The site on this target, a DUF1801 domain-containing protein from Acidobacteriota, poses a problem of mixed chemistry. Its strands and loops present aromatic rings and methionines alongside basic side chains and exposed backbone. A binder must cover the nonpolar surface without stranding polar groups that would otherwise be satisfied by water.

Target sequence: MKMKKYGSFDEYLADQSPKNRSIIRTLRTFVKRVAPGLRESVKWGNGCWVMGKVPVAYVYSAPKYVQFGFFRGAGLKDPQEILEGTGQYVRHIKVHKASDIDEDAFRALLRQAAR

Starting binder, a 94-residue helical minibinder: MKSKKEKEKELREALGIAAEPLNGFMKDYSDEEKVEELKNQSVEDLRELLSALKGKPVPEEEAKELHKEIQKKSEDEVLEELLEAEEFLEVFFN

Folding the sequences together gives this model.
């Protein structure tokens, strides 16, 4: 399996399964509302949000869920302990359906990541 | 004034940082696919990744040096370094 290259977030989104596309579209609307200064991009075969020249957040489309992730997630305050991951930096939340998006908790994380 | 050992340590650390996406959002890839994707990264790709993980723009020279080291190593050598990085983290956090 080879990493696909997409020319835009719209191209990336169109290539995802219908279920994951719906989740990613919801996250896309959420990010635009909460952190309008971030730009949409595609990095490493996945949808990303970028602050200036620095990628901040991403989505990764797995077969049964979407990861909503933060490149510097290990440094975020996460009082509800919803972040997962064992790497030095990257953390994510698994979103199996749109109702898994706790906008208050996700907003608190995204605002920290985008500062 | 960096010794050869200090430079090697910095490059190994940068390789582990560059491998972070493989453990996160590329976890479904086989080891061979992960190594192939790492070797396919451009200098710009590596610079962006290092900048994302460090939270600040990284000098082009740092990304060029990492790219050079990745390309210089065989796929088996890169795989060995990725596995050693994962084993170190596993031992430390288990």
């Amino acid at each position: 399996m080879k990493m696909k290259k997409y020319g835009s977030f719209d191209e990336y989104l169109a290539d995802q399964s219908p279920k994951n596309r719906s989740i990613i579209r919801t996250l896309r609307t959420f990010v635009k509302r909460v952190a309008p200064g971030l730009r949409e991009s595609v990095k490493w075969g996945n949808g990303c949000w970028v602050m200036g020249k620095v990628p901040v957040a991403y989505v990764y489309s797995a077969p049964k869920y979407v990861q909503f992730g933060f490149f510097r997630g290990a440094g975020l305050k996460d009082p509800q302990e919803i972040l997962e991951g064992t790497g030095q930096y990257v953390r994510h939340i698994k979103v199996h359906k749109a109702s898994d998006i706790d906008e208050d908790a996700f907003r608190a994380l995204l605002r920290q990541a985008a500062r | 004034m960096k010794s050869k050992k200090e430079k090697e340590k910095e490059l190994r650390e940068a390789l582990g940082i560059a491998a972070e996406p493989l453990n996160g959002f590329m976890k479904d890839y086989s080891d061979e696919e992960k190594v192939e994707e790492l070797k396919n990264q451009s200098v710009e790709d590596l610079r962006e990744l290092l900048s994302a993980l460090k939270g600040k723009p990284v000098p082009e020279e740092e990304a060029k040096e990492l790219h050079k080291e990745i390309q210089k190593k065989s796929e088996d050598e890169v795989l060995e370094e990725l596995l050693e990085a994962e084993e170190f983290l596993e031992v430390f956090f288990n």

All structures and binding effects here are computed estimates that await experimental testing. Each round mutates the incumbent, the best design so far, and is judged against it. All mutations are in the binder.

In the starting model, helix 1 of the binder sets Glu20 against the target's Gly87–Val90 loop and Phe25 among the target's Trp44, Tyr58, Tyr60 and Phe71. The following loop and helix 2 meet the target's Met1 and Met3, while helix 3 runs past its Lys43, Trp44, Pro55, Phe71 and Arg72.

Round 1. Where D45L is made, the binder's predicted affinity slips. Asp45, in helix 3, only grazes the target's Trp44. Leucine might seem a better neighbor for an indole ring, but the variant cannot be placed reliably on the target. So slight a contact does not explain the loss, and Asp45 stays.

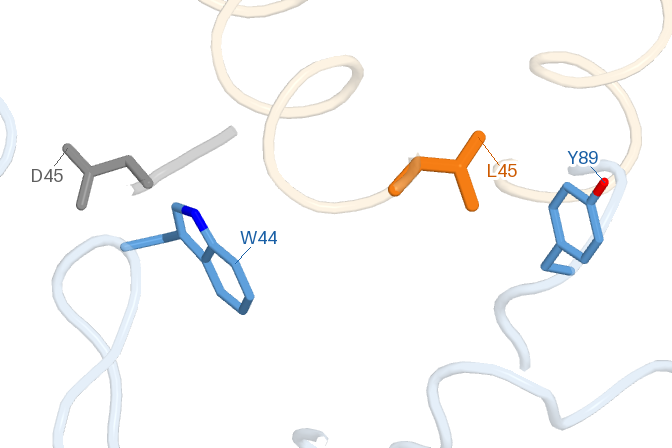
D45L near the target's Trp44 and Tyr89, with the variant laid onto the earlier pose; in close-ups the old side chain is gray, the new one orange and target residues blue. Each close-up shows one of several predicted models, with close polar atoms joined by dashes; only those that persist from model to model count as bonds in the text.

Round 2. Modeling suggests that, upon L49F and A52F, the binder loses affinity for the target. In helix 3 of the incumbent, Leu49 rests on the target's Trp44, and Ala52 on its Pro55 and Phe71. With both enlarged, no dependable binding mode emerges. The rings may crowd a close-fitting surface, although neither is tested alone, and both are discarded.

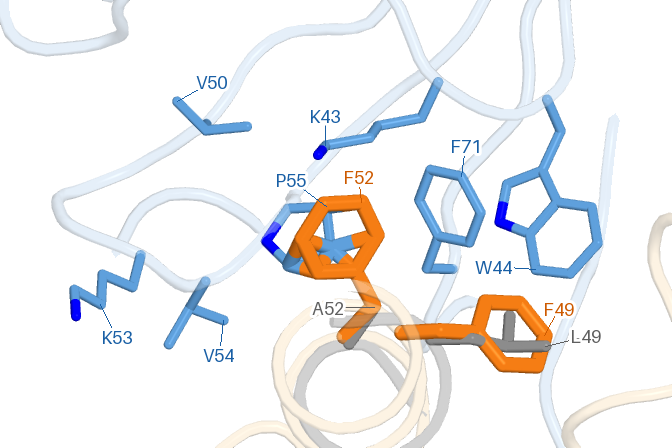
A52F and L49F with target residues including Trp44, Pro55 and Phe71.

Round 3. With F25E, M26T, E37K and L53Q, the binder is predicted to bind more loosely. Phe25 ordinarily lies among the target's aromatics, Met26 against its Met3, and Leu53 against its Phe71 and Tyr89. Glu37 of helix 2 hydrogen-bonds to the backbone of the target's Met3. The set makes three hydrophobic side chains polar and reverses a charge, and the pose becomes uncertain. Any of these could be responsible, and none is kept.

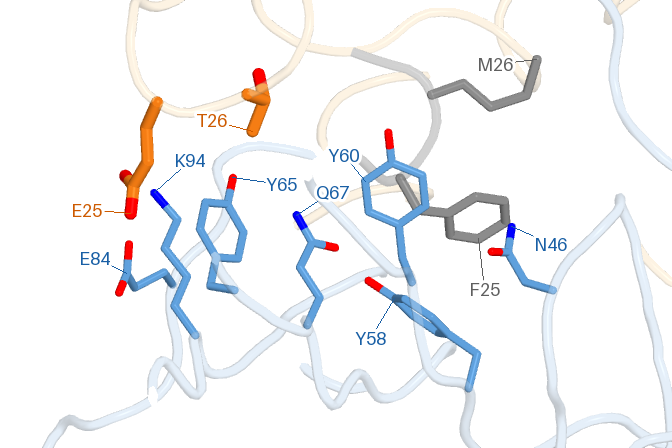
F25E and M26T laid onto the earlier pose, near target residues including Asn46, Tyr58 and Tyr60.

Round 4. Where F25Y is made, computed affinity falls. Tyrosine retains the ring that lies against the target's Trp44, Tyr58, Tyr60 and Phe71 and adds only a hydroxyl, yet the model no longer settles on a convincing complex. The pocket may lack either room or a hydrogen-bonding partner for that group. Phe25 remains.

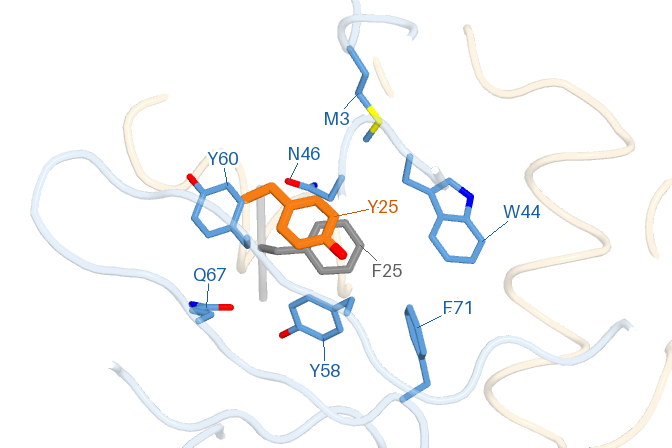
F25Y among target residues including Trp44, Tyr58, Tyr60 and Phe71.

Round 5. Modeling suggests that, upon L53Y, the binder roughly retains its affinity. Like leucine, tyrosine at this helix 3 position contacts the target's Phe71 and Tyr89 and keeps a main-chain hydrogen bond to its Arg72. It also reaches the target's Val90, while the binder's Glu20 loses its packing against Gly87 and Val90. The gain and loss may offset each other, and the incumbent stands.

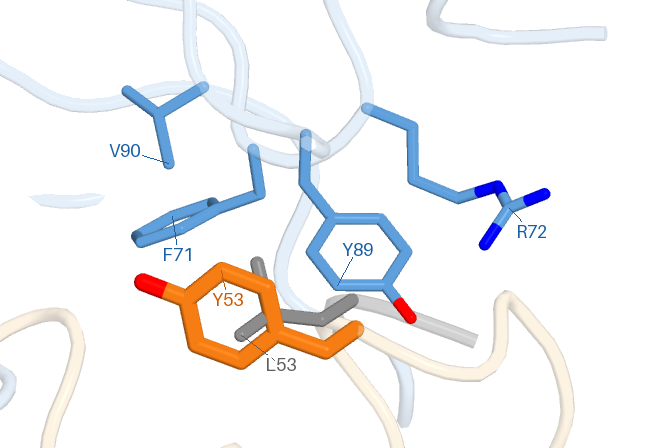
L53Y with the target's Phe71, Arg72, Tyr89 and Val90.

Round 6. With I17V and Y29F, the binder is expected to hold the target more tightly. Shortening residue 17 in helix 1 reduces its packing on the target's Tyr89 to a glancing touch. Residue 29, in the loop after that helix, lies against the target's Met1 with or without its hydroxyl. A wholly nonpolar ring may suit methionine better, but the contacts show no clear gain and the mutations are not separated. Both enter the incumbent.

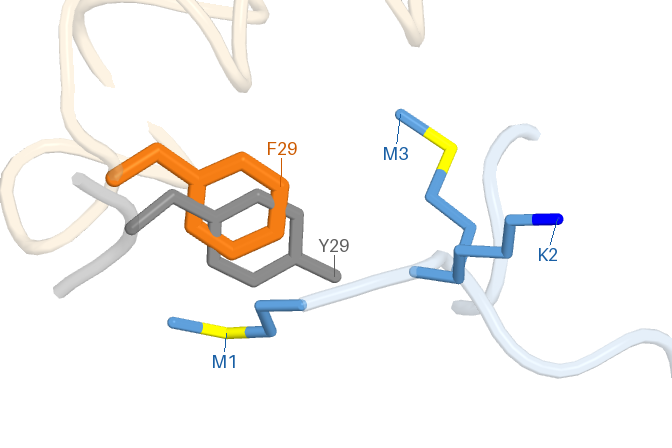
Y29F beside the target's Met1, Lys2 and Met3.

Round 7. Where G24T is made, predicted affinity climbs. Gly24, in helix 1, has no persistent contact, whereas threonine brushes the target's Tyr58, Tyr60 and Gln67. The binder's Phe25 now also meets the target's Asn46, and Phe29 reaches its Met3. A small side chain plausibly fills spare space and helps seat the neighboring rings. Thr24 is carried forward.

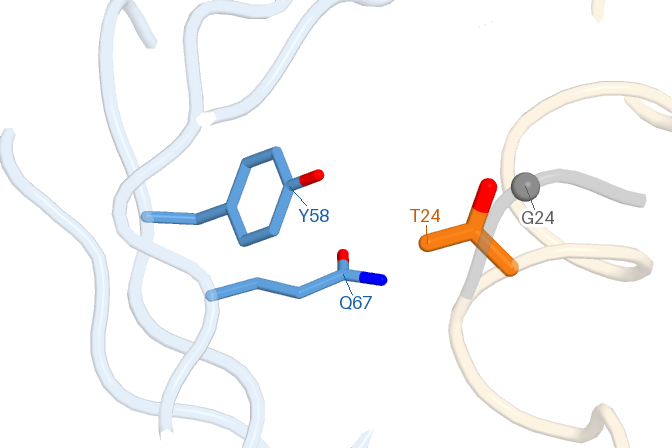
G24T with the target's Tyr58 and Gln67.

Round 8. Modeling suggests that, upon E87D, affinity is essentially unchanged. Neither acid at this helix 5 position engages the target consistently, so shortening the side chain while keeping its charge probably matters little. A new contact between the binder's Phe93 and the target's Thr86 brings no evident benefit, and Glu87 stays.

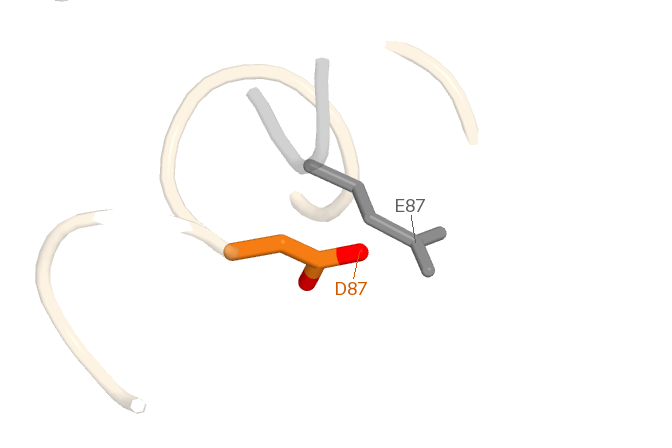
E87D, with no target residue close enough to be drawn.

Round 9. With F25A and L89F, the binder is predicted to grip the target less tightly. Phe25 fits against the target's Trp44, Asn46, Tyr58 and Phe71, whereas alanine only skims Trp44, Asn46 and Tyr60. In helix 5, residue 89 loses its faint contact with the target's Gln88. A new hydrogen bond from the binder's Lys27 to the target's Tyr65 does not appear to compensate. Emptying the aromatic pocket is the likelier cause, though it is not isolated, and the pair is dropped.

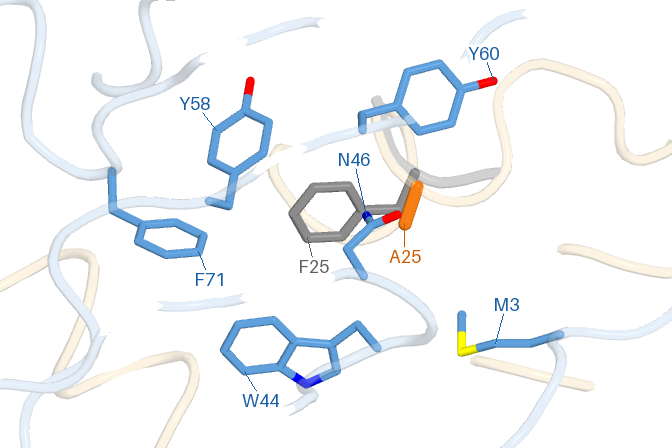
F25A among target residues including Trp44, Asn46, Tyr58 and Phe71.

Round 10. Where L53A is made, computed affinity rises sharply. Alanine keeps the main-chain hydrogen bond to the target's Arg72 and still contacts its Tyr89, but gives up Phe71. The binder's Lys54 also loses its backbone bond to Arg72. These losses do not explain the improvement. A methyl group may let helix 3 sit more comfortably than either leucine or tyrosine does, although their earlier tie shows that size is not a simple guide. Ala53 joins the incumbent.

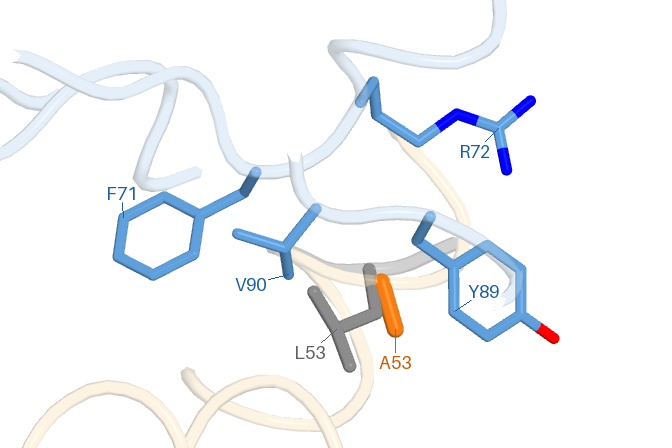
L53A with the target's Phe71, Arg72, Tyr89 and Val90.

Round 11. Modeling suggests that, upon E20Q, T24L, E33V and G55W, the binder loses much of its affinity. Glu20 hydrogen-bonds to the backbone of the target's Gln88, Tyr89 and Val90, an arrangement well suited to a carboxylate and probably less so to a neutral amide. Valine cannot reproduce the side-chain bond from Glu33 to the target's Met1 backbone. The other mutations add bulk where Thr24 meets the target's Tyr58 and where Gly55, in a loop, passes its Val54 and Arg72. No credible pose results, the cause cannot be apportioned, and the set is rejected.

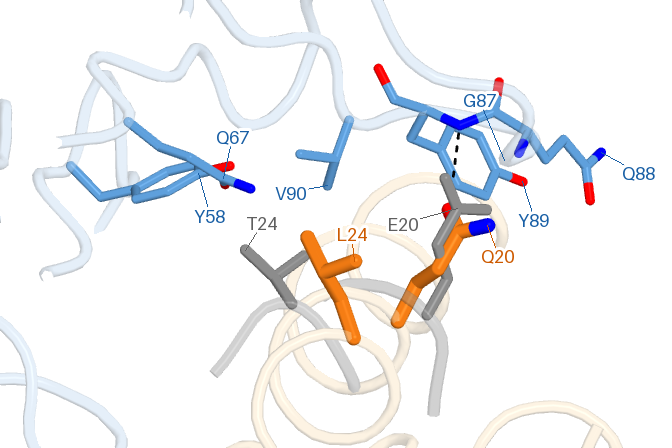
E20Q and T24L with the target's Tyr58, Gln67 and Gly87–Val90 loop.

Round 12. With A18V and V58G, the binder is expected to bind far more loosely. Neither Ala18 in helix 1 nor Val58 in a loop has a lasting target contact. Val18 reaches the target's Trp44, Gly58 stays clear, and the binder shifts. Its Glu13 and Val17 now lean on the target's Tyr89, with Val17 also meeting Arg72, but Thr24 loses its packing on Tyr58, Phe25 on Phe71, and Glu33 on Met1. Valine may wedge helix 1 out of place, or glycine may loosen the fold. Neither is retained.

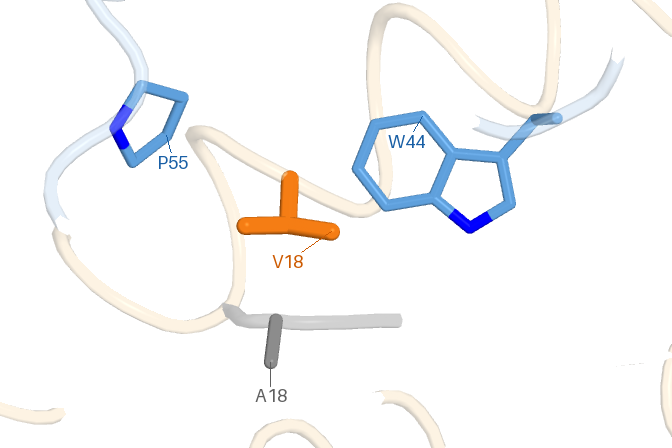
A18V near the target's Trp44 and Pro55, with the earlier binder laid onto the variant's pose.

Round 13. Where G16A, N23S, D31L and E33D are made, predicted affinity increases. Positions 16 and 23 in helix 1 and position 31 in helix 2 make no steady target contact before or after. Asp33, though shorter than glutamate, preserves both the packing on the target's Met1 and the hydrogen bond to its backbone. The contacts therefore offer no explanation. Alanine in place of glycine could stabilize helix 1, but no single mutation can be credited, and all four are adopted.

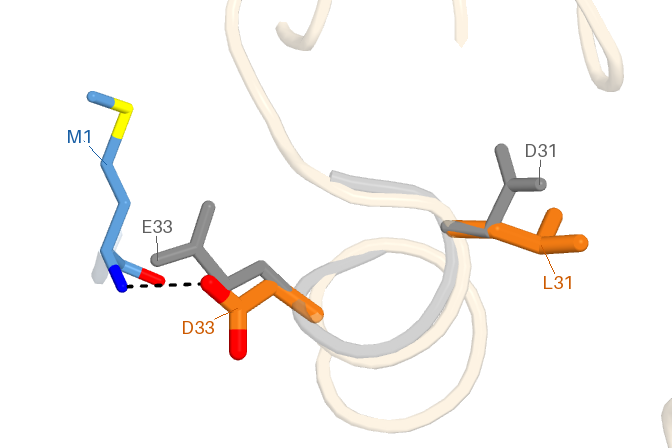
E33D and D31L with the target's Met1.

Round 14. Modeling suggests that, upon E36R, the binder keeps about the same affinity. Glu36 in helix 2 forms a salt bridge with the target's Lys2, whereas arginine finds no regular partner. The ion pair seems to contribute little, as is common when water competes for both charges. The incumbent keeps Glu36.

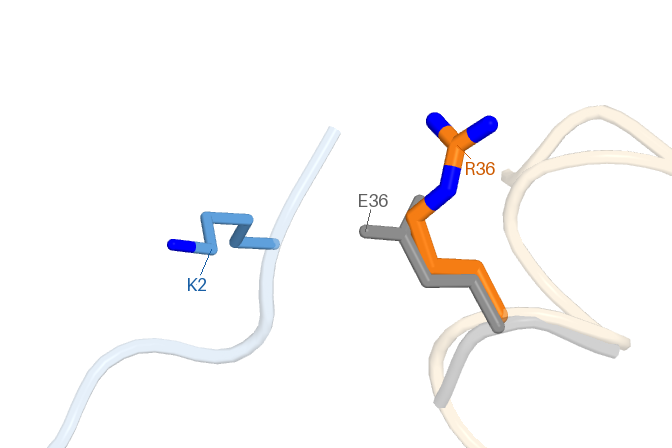
E36R with the target's Lys2.

Round 15. With E20Q, L22F, R47K and L49H, the binder is predicted to bind much more weakly. The carboxylate at the target's Gly87–Val90 loop is again neutralized. Leu22, which contacts the target's Met3 and Trp44, grows bulkier, and Leu49, also against Trp44, turns polar. Arg47, alongside the target's Lys53, changes shape but not charge. The variant has no well-defined pose and is set aside. E20Q is shared with round 11, which casts suspicion on it without isolating its effect.

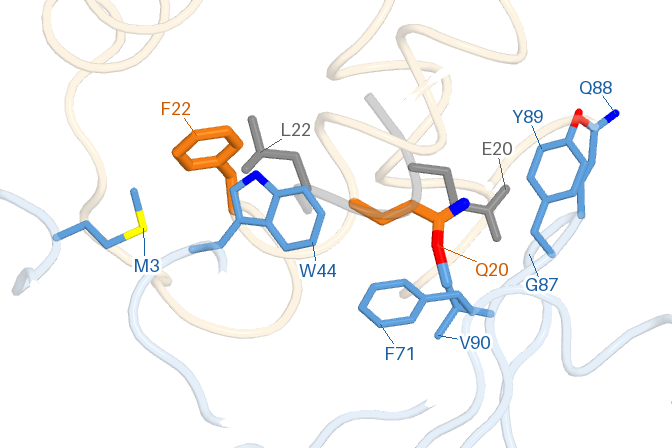
E20Q and L22F with target residues including Met3, Trp44 and the Gly87–Val90 loop.

Round 16. Where E48Q is made, modeled affinity is preserved. Glu48 in helix 3 forms a salt bridge with the target's Lys43 and lies against its Trp44 and Pro55. Glutamine, similar in shape but neutral, loses Lys43 and keeps the other contacts. The charge thus appears dispensable, but the incumbent is unchanged.

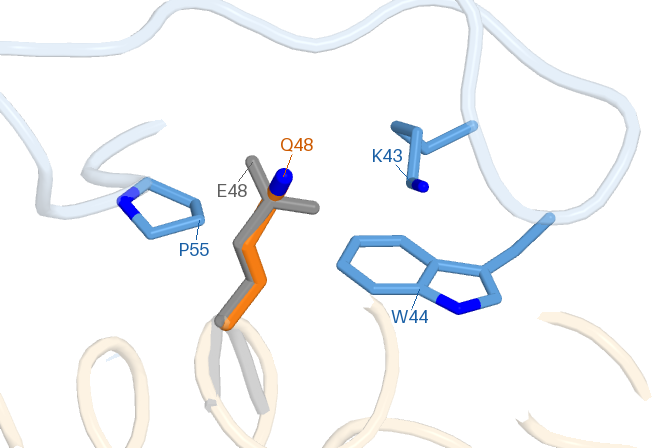
E48Q with the target's Lys43, Trp44 and Pro55.

Round 17. Modeling suggests that, upon F29Y, E37V, A52R and A53L, the binder loses a great deal of affinity. The set restores a hydroxyl to the ring lying on the target's Met1–Met3 and removes the side chain that hydrogen-bonds to its Met3 backbone. It also enlarges the alanines facing the target's Pro55, Phe71 and Tyr89, placing a positive charge near its Arg72. The binder can no longer be positioned with confidence. Reversing L53A probably contributes, given round 10, but the others may as well. None is kept.

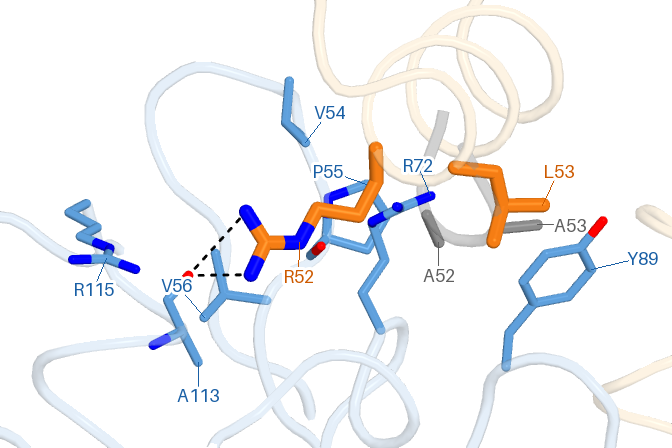
A52R and A53L with target residues including Val54, Pro55, Arg72 and Tyr89.

The best design overall is the incumbent from round 13, carrying G16A, I17V, N23S, G24T, Y29F, D31L, E33D and L53A. It is predicted to bind far better than the starting design, and its interface is modeled with confidence.

Final binder: MKSKKEKEKELREALAVAAEPLSTFMKDFSLEDKVEELKNQSVEDLRELLSAAKGKPVPEEEAKELHKEIQKKSEDEVLEELLEAEEFLEVFFN

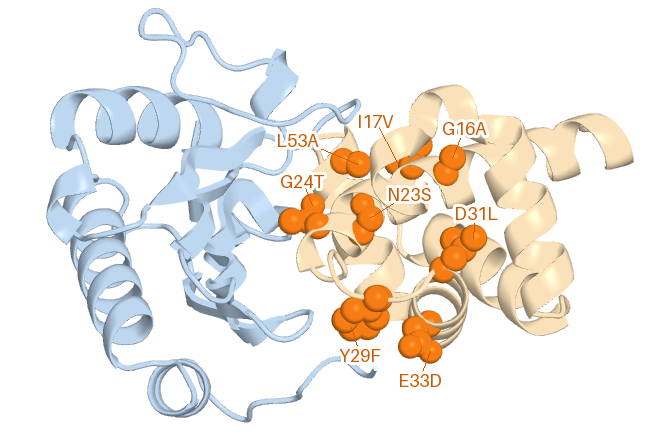
The final complex, with the target pale blue, the binder pale orange and side chains that differ from the start shown as orange spheres.

The predictions favor a binder that fits this target closely with little added bulk. Single mutations support phenylalanine over tyrosine at position 25, among the target's Trp44, Asn46, Tyr58 and Phe71; threonine over glycine at 24, beside its Tyr58; and, most strongly, alanine at 53, by its Arg72 and Tyr89. They also favor aspartate over leucine at 45.

Contacts and grouped mutations suggest, less firmly, keeping glutamate at 20 for the backbone of the target's Gln88–Val90, leucines at 22 and 49 against its Trp44, and alanine at 52 against its Pro55 and Phe71. Along the target's Met1–Met3, they favor phenylalanine at 29 and backbone-binding acids at 33 and 37. The salt bridges from positions 36 and 48 to the target's lysines each appear optional. The models argue against making hydrophobic contacts polar, removing side chains that bond to the target's backbone, or enlarging residues 18, 49 and 52, although these changes are tested only in combination.